# Fitting a nanobody to a PemK/MazF family toxin

The site on this type II toxin-antitoxin PemK/MazF family toxin from Actinomycetes posed a mixed chemical problem. A strand offered backbone groups for hydrogen bonding, nonpolar side chains lay around it, and nearby loops carried charges that would be costly to bury without partners.

Target sequence: MTASEAAPAPWEIWHARFNFDDRGYKFRPVLVLACSQDGLLAAMITSASNKLSLPLDTPLEDWRAAGLTKASLVRVGRIALLPPTYLDTAGRIGRLSPHDAHRVSQTLAALPR

Starting nanobody: QVQLVETGGGLVQPGGSLRLSCTASGFTFSDSWMYWVRQAPGKGLEWLSGISGDGSTTSYARSVKGRFTISRDNAKNTLYLQMNSLQPDDTAVYFCVKSSPDFGETRFLDYWGQGTQVTVSS

Folding the sequences together gives this model.
């Protein structure tokens, strides 16, 4: 077995496929929060510089070390339930630093309203 | 205006059972997929189960399949989770969740209740 065959794990960043309707789809970076063979929970990642700010947004301090190409945030308020097959072909982008994983964990504790 | 209110949590001994309820308002309940998700102390979220609007399709995480049963009563706008054979590892806050209907096959878990605590301890 090789590391490239490992299942998605918490705190990893992957591209994920999103279908908008029967006419199109888009790939976006997501943070894996939890993984099972029947599905996974992932938080949306988006650019920090050009987005509407939402209450549960967590800017990443170590975004470059995580494998991202621009300053980014984790949108904890937009959690998706995804089939694991939607993560497969782009592979893993990277993983959050321990520092940023802690910061996202603090935001997750505020998730219920 | 979406409101989701969980009840039925509590303290139970290992091997015991609990039934969680979630009363929904502010949307057409029978049109919406509903889910249960939990968060154990100091741990991340865990998706547990989902059920289609009419109740005809259910799904379960492997960790709970065979022990937990999701159901709904559309006349009462109420979602249920029957939990049997509970173990200490099931200790968590349990959330009732409604997805947004947008984005094709992708389900965004945008509406969460405040959660109900389940504690399994001897």
């Amino acid at each position: 077995m090789t590391a490239s065959e490992a299942a998605p794990a918490p705190w990893e960043i992957w591209h994920a496929r999103f279908n908008f309707d029967d006419r199109g789809y888009k790939f976006r970076p997501v943070l894996v929060l939890a993984c099972s063979q029947d599905g996974l929970l992932a938080a949306m990642i988006t650019s920090a510089s050009n987005k509407l700010s939402l209450p549960l947004d967590t800017p990443l301090e170590d975004w470059r070390a995580a494998g991202l190409t621009k300053a980014s945030l984790v949108r904890v308020g937009r959690i998706a339930l995804l089939p694991p097959t939607y993560l497969d072909t782009a592979g893993r982008i990277g993983r959050l630093s321990p520092h940023d994983a802690h910061r996202v964990s603090q935001t997750l504790a505020a998730l219920p309203r | 205006q979406v409101q989701l209110v969980e009840t039925g949590g509590g303290l139970v001994q290992p091997g015991g059972s609990l039934r969680l309820s979630c009363t929904a308002s502010g949307f057409t309940f029978s049109d919406s997929w509903m889910y249960w998700v939990r968060q154990a102390p100091g741990k991340g979220l865990e998706w547990l189960s989902g059920i289609s609007g009419d109740g005809s399709t259910t799904s379960y995480a492997r960790s709970v399949k065979g022990r937990f049963t999701i159901s709904r009563d559309n006349a009462k706008n109420t979602l249920y989770l029957q939990m049997n054979s509970l173990q200490p590892d099931d200790t968590a806050v349990y959330f009732c969740v409604k997805s947004s209907p947008d984005f094709g096959e992708t389900r965004f878990l945008d509406y969460w209740g405040q959660g109900t605590q389940v504690t399994v301890s001897s």

All structures and outcomes here were predictions, with no experimental measurements behind them. Residues are numbered sequentially along each chain, not by an antibody scheme.

Initially, Arg107 and Leu109 in the binder's third complementarity-determining region (CDR3) paired their backbones with target Leu81 and Ile79. Each round edited the best binder so far, called the incumbent.

## 1. Arg107 to Leu and Phe108 to Val

Binder Arg107 bonded to the backbone of target Leu81, while Phe108 lay against target Phe18, Met44, Arg78 and Ala80. In the model, these edits appeared to leave the binder far worse at binding, and they were dropped. No reliable pose emerged. Losing the aromatic ring was a plausible cause, though neither edit was isolated.

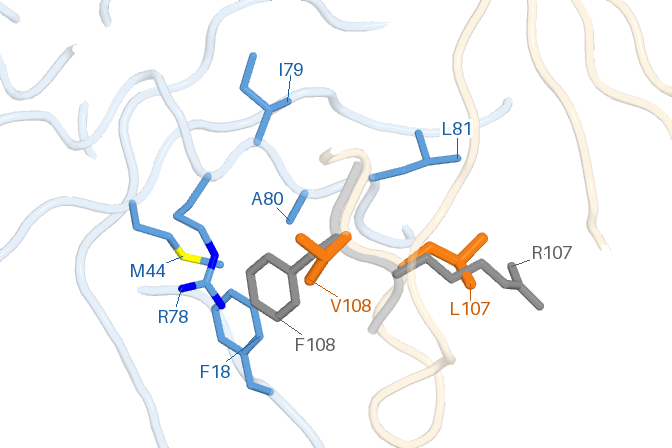
Arg107 to Leu and Phe108 to Val (old side chains gray, new orange) near target Phe18, Arg78 and Leu81 (blue). These views use one predicted model apiece and draw its polar contacts as dashes; some don't hold up in repeat predictions, and the text doesn't count them.

## 2. Phe103 to Asn and Thr106 to His

Binder Phe103 touched target Phe20, and Thr106 touched target Phe18. The edited binder was predicted to stick about as well as the incumbent, which stayed. Asn103 hydrogen-bonded to target Asp21, while His106 met target Phe18, Leu82 and the Asn19 backbone. These contacts may have offset the lost ring.

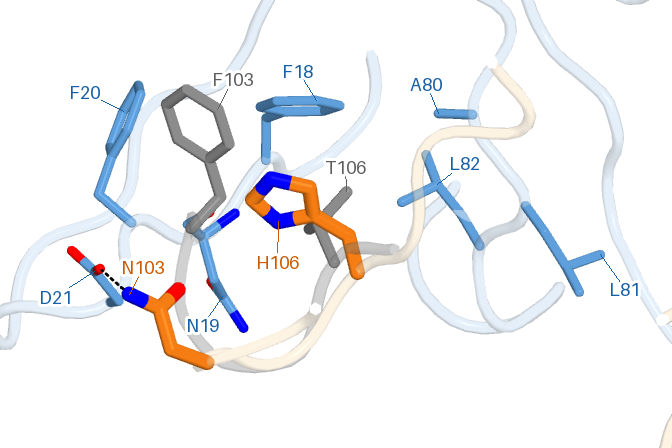
Phe103 to Asn and Thr106 to His near target Phe18, Asp21 and Leu82.

## 3. Tyr35 to Met and Phe103 to Tyr

Binder Tyr35, in CDR1, rested on target Leu81, and Phe103 on target Phe20. Upon these edits, the modelled complex formed more readily, giving a new incumbent. Met35 only grazed target Leu81, but Tyr103 spread along target Asn19 to Asp22, and binder Glu105 gained packing against target Pro83 and Tyr86. A hydroxyl-bearing ring may suit that polar loop, although either edit could have been responsible.

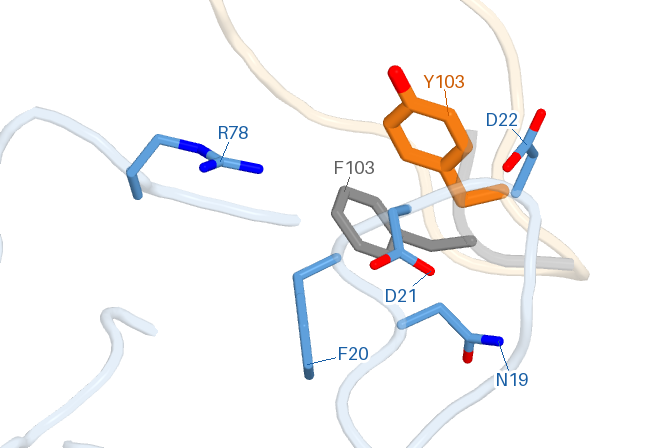
Phe103 to Tyr beside target Asn19 to Asp22.

## 4. Leu109 to Val

Besides pairing its backbone, binder Leu109 nestled among target Leu41, Ile79, Ala80 and Leu81. With valine there, predicted affinity fell sharply, so leucine stayed. The binder could not be placed with confidence. Shorter and branched nearer the backbone, valine probably fitted this patch poorly.

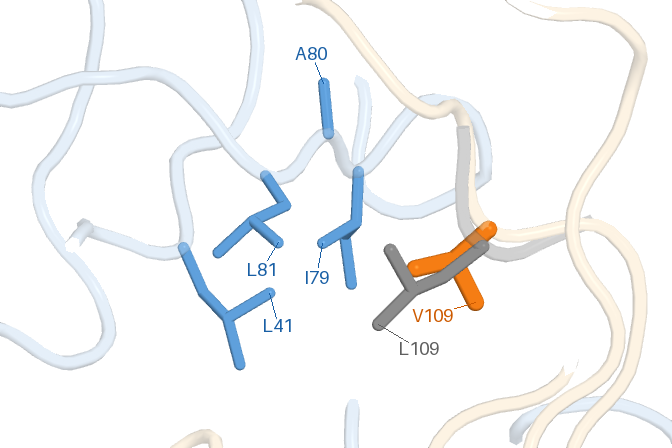
Leu109 to Val near target Leu41, Ile79, Ala80 and Leu81.

## 5. Leu109 to Trp and Tyr111 to Arg

Binder Leu109 occupied that same patch, while Tyr111 brushed target Arg113. The pair was computed to be strongly unfavorable for binding and was discarded. Again no dependable pose resulted. Together with valine, this suggested a narrow shape requirement at position 109, though Arg111 may have contributed.

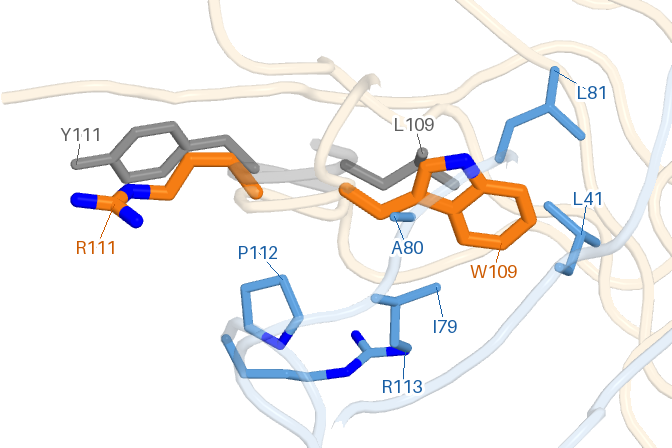
Leu109 to Trp and Tyr111 to Arg near target Leu41, Ile79 and Arg113.

## 6. Asp110 to Glu

Binder Asp110, originally salt-bridged to target Arg78, had no lasting contact in the incumbent. The predicted affinity with glutamate roughly equalled the incumbent's, and aspartate remained. Glu110 also found no partner, perhaps explaining the indifference, while binder Trp47 lost its contact with target Asp38.

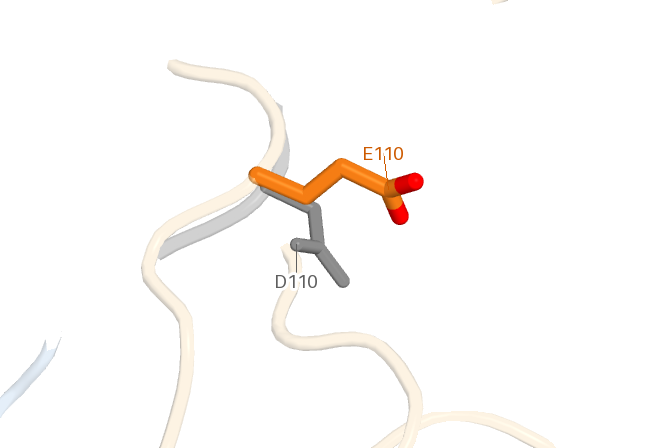
Asp110 to Glu, with no target residue close enough to draw.

## 7. Pro101 to Lys

Binder Pro101, in CDR3, made no persistent target contact. In the model, lysine appeared to leave the binder better at binding, and it was kept. Lys101 made no persistent contact either, so the contacts did not explain the gain.

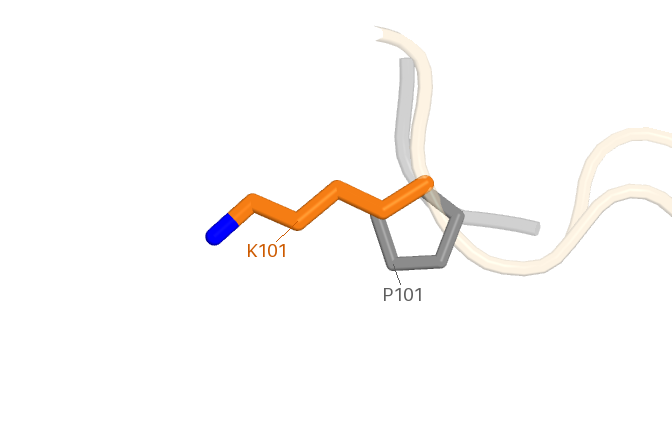
Pro101 to Lys, with no target residue close enough to draw.

## 8. Ser99 to Ala and Glu105 to Gly

Binder Ser99 had no regular partner, whereas Glu105 lay against target Pro83 and Tyr86, bonding to the latter through its backbone. The edited binder was predicted to stick better than the incumbent and replaced it.

Ala99 remained unengaged and Gly105 only skimmed the target. However, binder Lys101 now salt-bridged target Asp22, and the binder's Gly104 backbone bonded to target Tyr86, while some packing on target Phe18, Phe20 and Leu41 disappeared. Glycine's flexibility may have let the loop resettle.

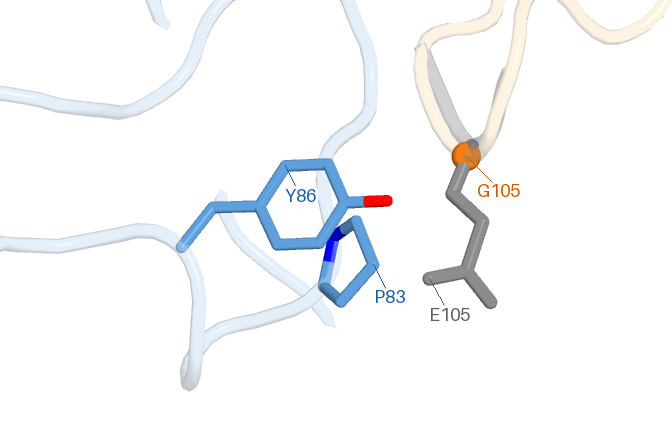
Glu105 to Gly beside target Pro83 and Tyr86.

## 9. Gly105 to Glu

Binder Gly105 lightly touched target Leu81, Leu82, Pro83 and Tyr86. Upon this reversal, the modelled complex formed less readily, so glycine stayed. Glu105 again pressed against target Pro83 and Tyr86, so added packing was no guarantee of improvement. Because Ala99 remained, this round isolated glycine's benefit, plausibly one of backbone freedom.

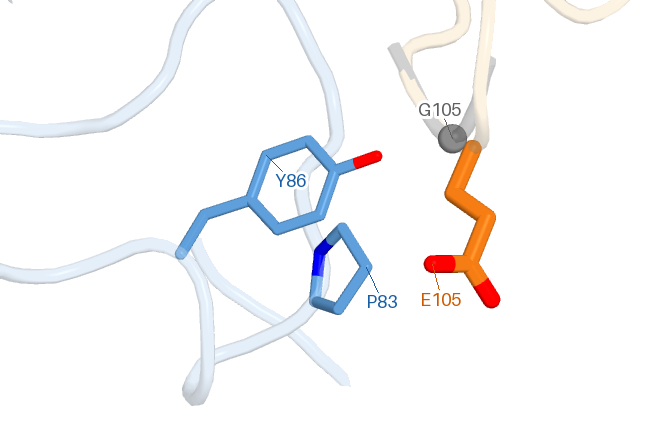
Gly105 to Glu beside target Pro83 and Tyr86.

## 10. Phe108 to Thr

Binder Phe108 covered target Phe18, Arg78 and Ala80. With threonine there, predicted affinity fell, and the incumbent stood. Thr108 scarcely reached target Ile79 and Ala80, and the salt bridge to target Asp22 and a hydrogen bond to target Asn19 vanished. The ring probably both filled space and steadied the loop.

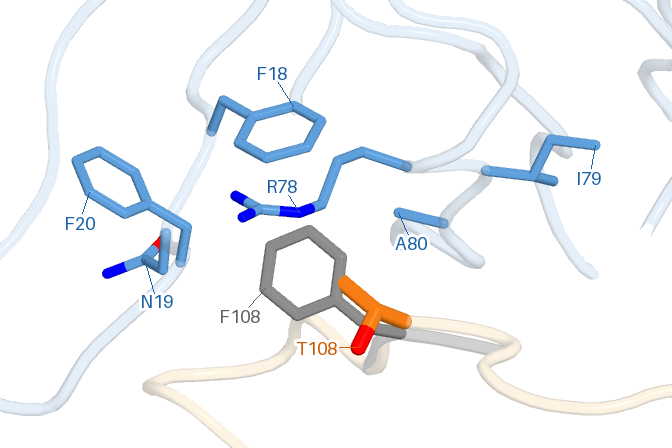
Phe108 to Thr near target Phe18, Arg78 and Ala80.

## 11. Tyr103 to Asn and Thr106 to Leu

Binder Tyr103 lay along target Asn19, Asp21 and Asp22, while Thr106 hydrogen-bonded to target Asn19. The pair was predicted to be highly unfavorable for binding and was rejected. Asn103 disengaged, Leu106 made only nonpolar contacts with target Phe18, Ala80 and Leu82, and binder Lys101 lost its salt bridge. Together, the edits apparently loosened the hold on the target's polar loop.

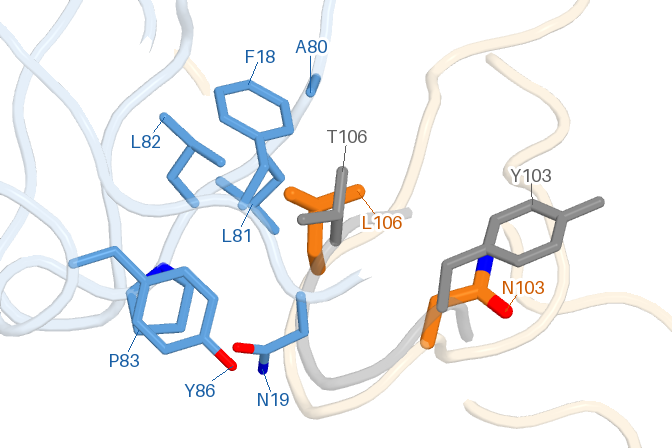
Tyr103 to Asn and Thr106 to Leu near target Phe18, Asn19 and Leu82.

## 12. Lys101 to Gly and Arg107 to Lys

Binder Lys101 paired with target Asp22, and Arg107 with the backbone of target Leu81. The resulting computed affinity trailed that of the incumbent, which stayed. Lys107 kept the backbone bond, but Gly101 had no partner and binder Thr106 released target Asn19. A restored bridge from binder Asp110 to target Arg78 seemingly could not compensate.

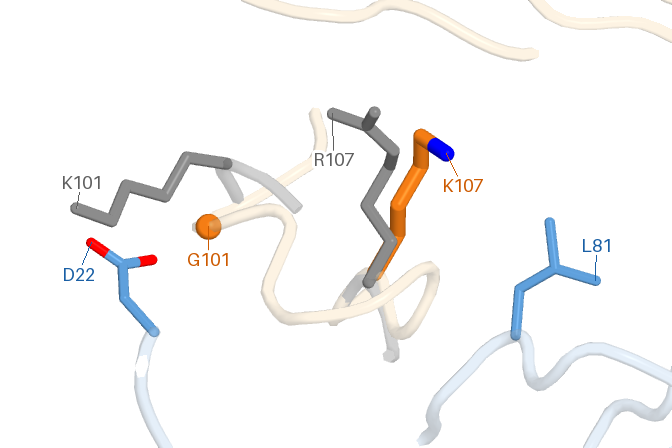
Lys101 to Gly and Arg107 to Lys near target Asp22 and Leu81.

## 13. Asp102 to Asn

Binder Asp102 had no stable target contact. In the model, asparagine appeared to leave binding neither much better nor much worse, and it was not adopted. Asn102 merely brushed target Asp22, suggesting that this charge mattered little.

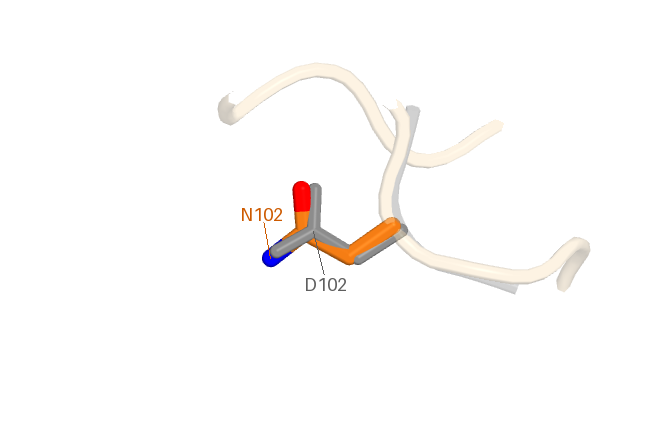
Asp102 to Asn, with no target residue close enough to draw.

## 14. Phe108 to Glu

Binder Phe108 rested on target Phe18, Arg78 and Ala80. The binder bearing glutamate was predicted to stick worse than the incumbent and was set aside. Glu108 touched target Phe18 and salt-bridged target Arg78, but left target Ala80. The ion pair probably did not repay the cost of placing charge on a partly nonpolar patch.

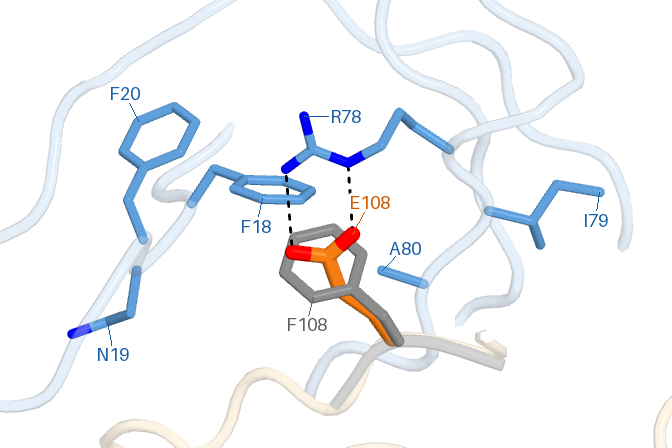
Phe108 to Glu near target Phe18, Arg78 and Ala80.

## 15. Tyr103 to Phe and Gly105 to Pro

Binder Tyr103 contacted target Asn19, Asp21 and Asp22, while Gly105 skimmed the surface around target Pro83. Upon these edits, the modelled complex formed far less readily, and neither was kept. Both new residues packed against the target, yet the binder lost its Lys101 salt bridge and Gly104 hydrogen bond. Proline's rigidity may have distorted the loop, though the missing hydroxyl could also have mattered.

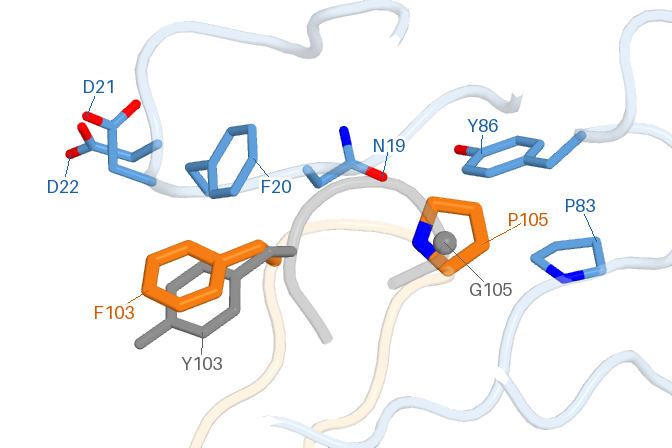
Tyr103 to Phe and Gly105 to Pro near target Asp22, Pro83 and Tyr86.

## 16. Phe108 to Gln and Leu109 to Met

Binder Phe108 covered target Phe18, Arg78 and Ala80, while Leu109 engaged target Ile79 and Ala80. With both replaced, predicted affinity fell steeply, and the incumbent stood. No convincing pose was found, consistent with these neighbours jointly anchoring CDR3.

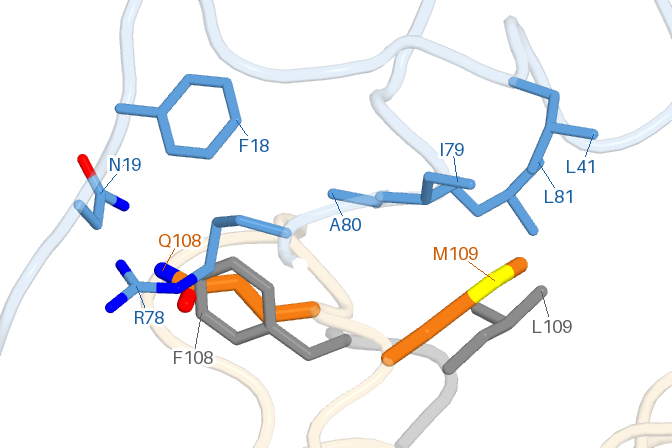
Phe108 to Gln and Leu109 to Met near target Phe18, Leu41 and Arg78 to Leu81.

## What this target wants from a binder

The best design came from round 8 and carried Met35, Ala99, Lys101, Tyr103 and Gly105. It was predicted to bind far better than the starting nanobody, with a confidently modelled interface.

Final sequence: QVQLVETGGGLVQPGGSLRLSCTASGFTFSDSWMMWVRQAPGKGLEWLSGISGDGSTTSYARSVKGRFTISRDNAKNTLYLQMNSLQPDDTAVYFCVKASKDYGGTRFLDYWGQGTQVTVSS

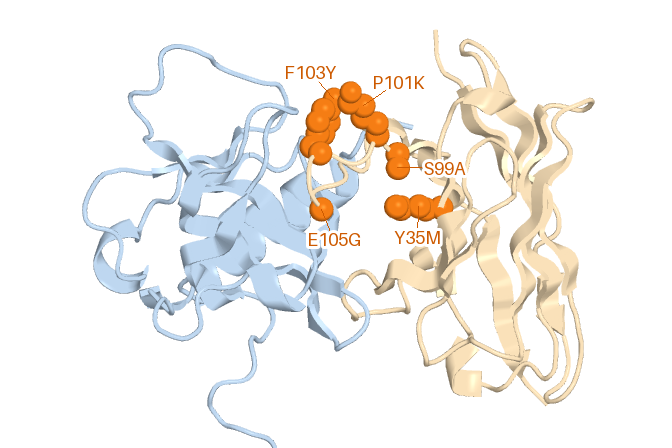
The final complex, with the target pale blue, the binder pale orange and the changed side chains as orange spheres.

The predictions favored backbone pairing from binder positions 107 and 109 to target Leu81 and Ile79, with an aromatic ring at 108 and leucine at 109. Around this core, binder Met35 and framework Trp47 covered target Leu81, while framework Arg62 met target Gln37 and Asp38, and framework Trp112 met target Leu111.

At the target's polar loop, they favored binder Lys101 opposite target Asp22, Tyr103 alongside, and a hydrogen-bonding residue such as threonine at 106, with flexible glycine at 105. Conservative edits at binder positions 102 and 110 made little difference. The predictions argued against small or charged residues at 108, reshaping Leu109, placing glutamate or possibly proline at 105, and trading the loop's polar bonds for extra packing.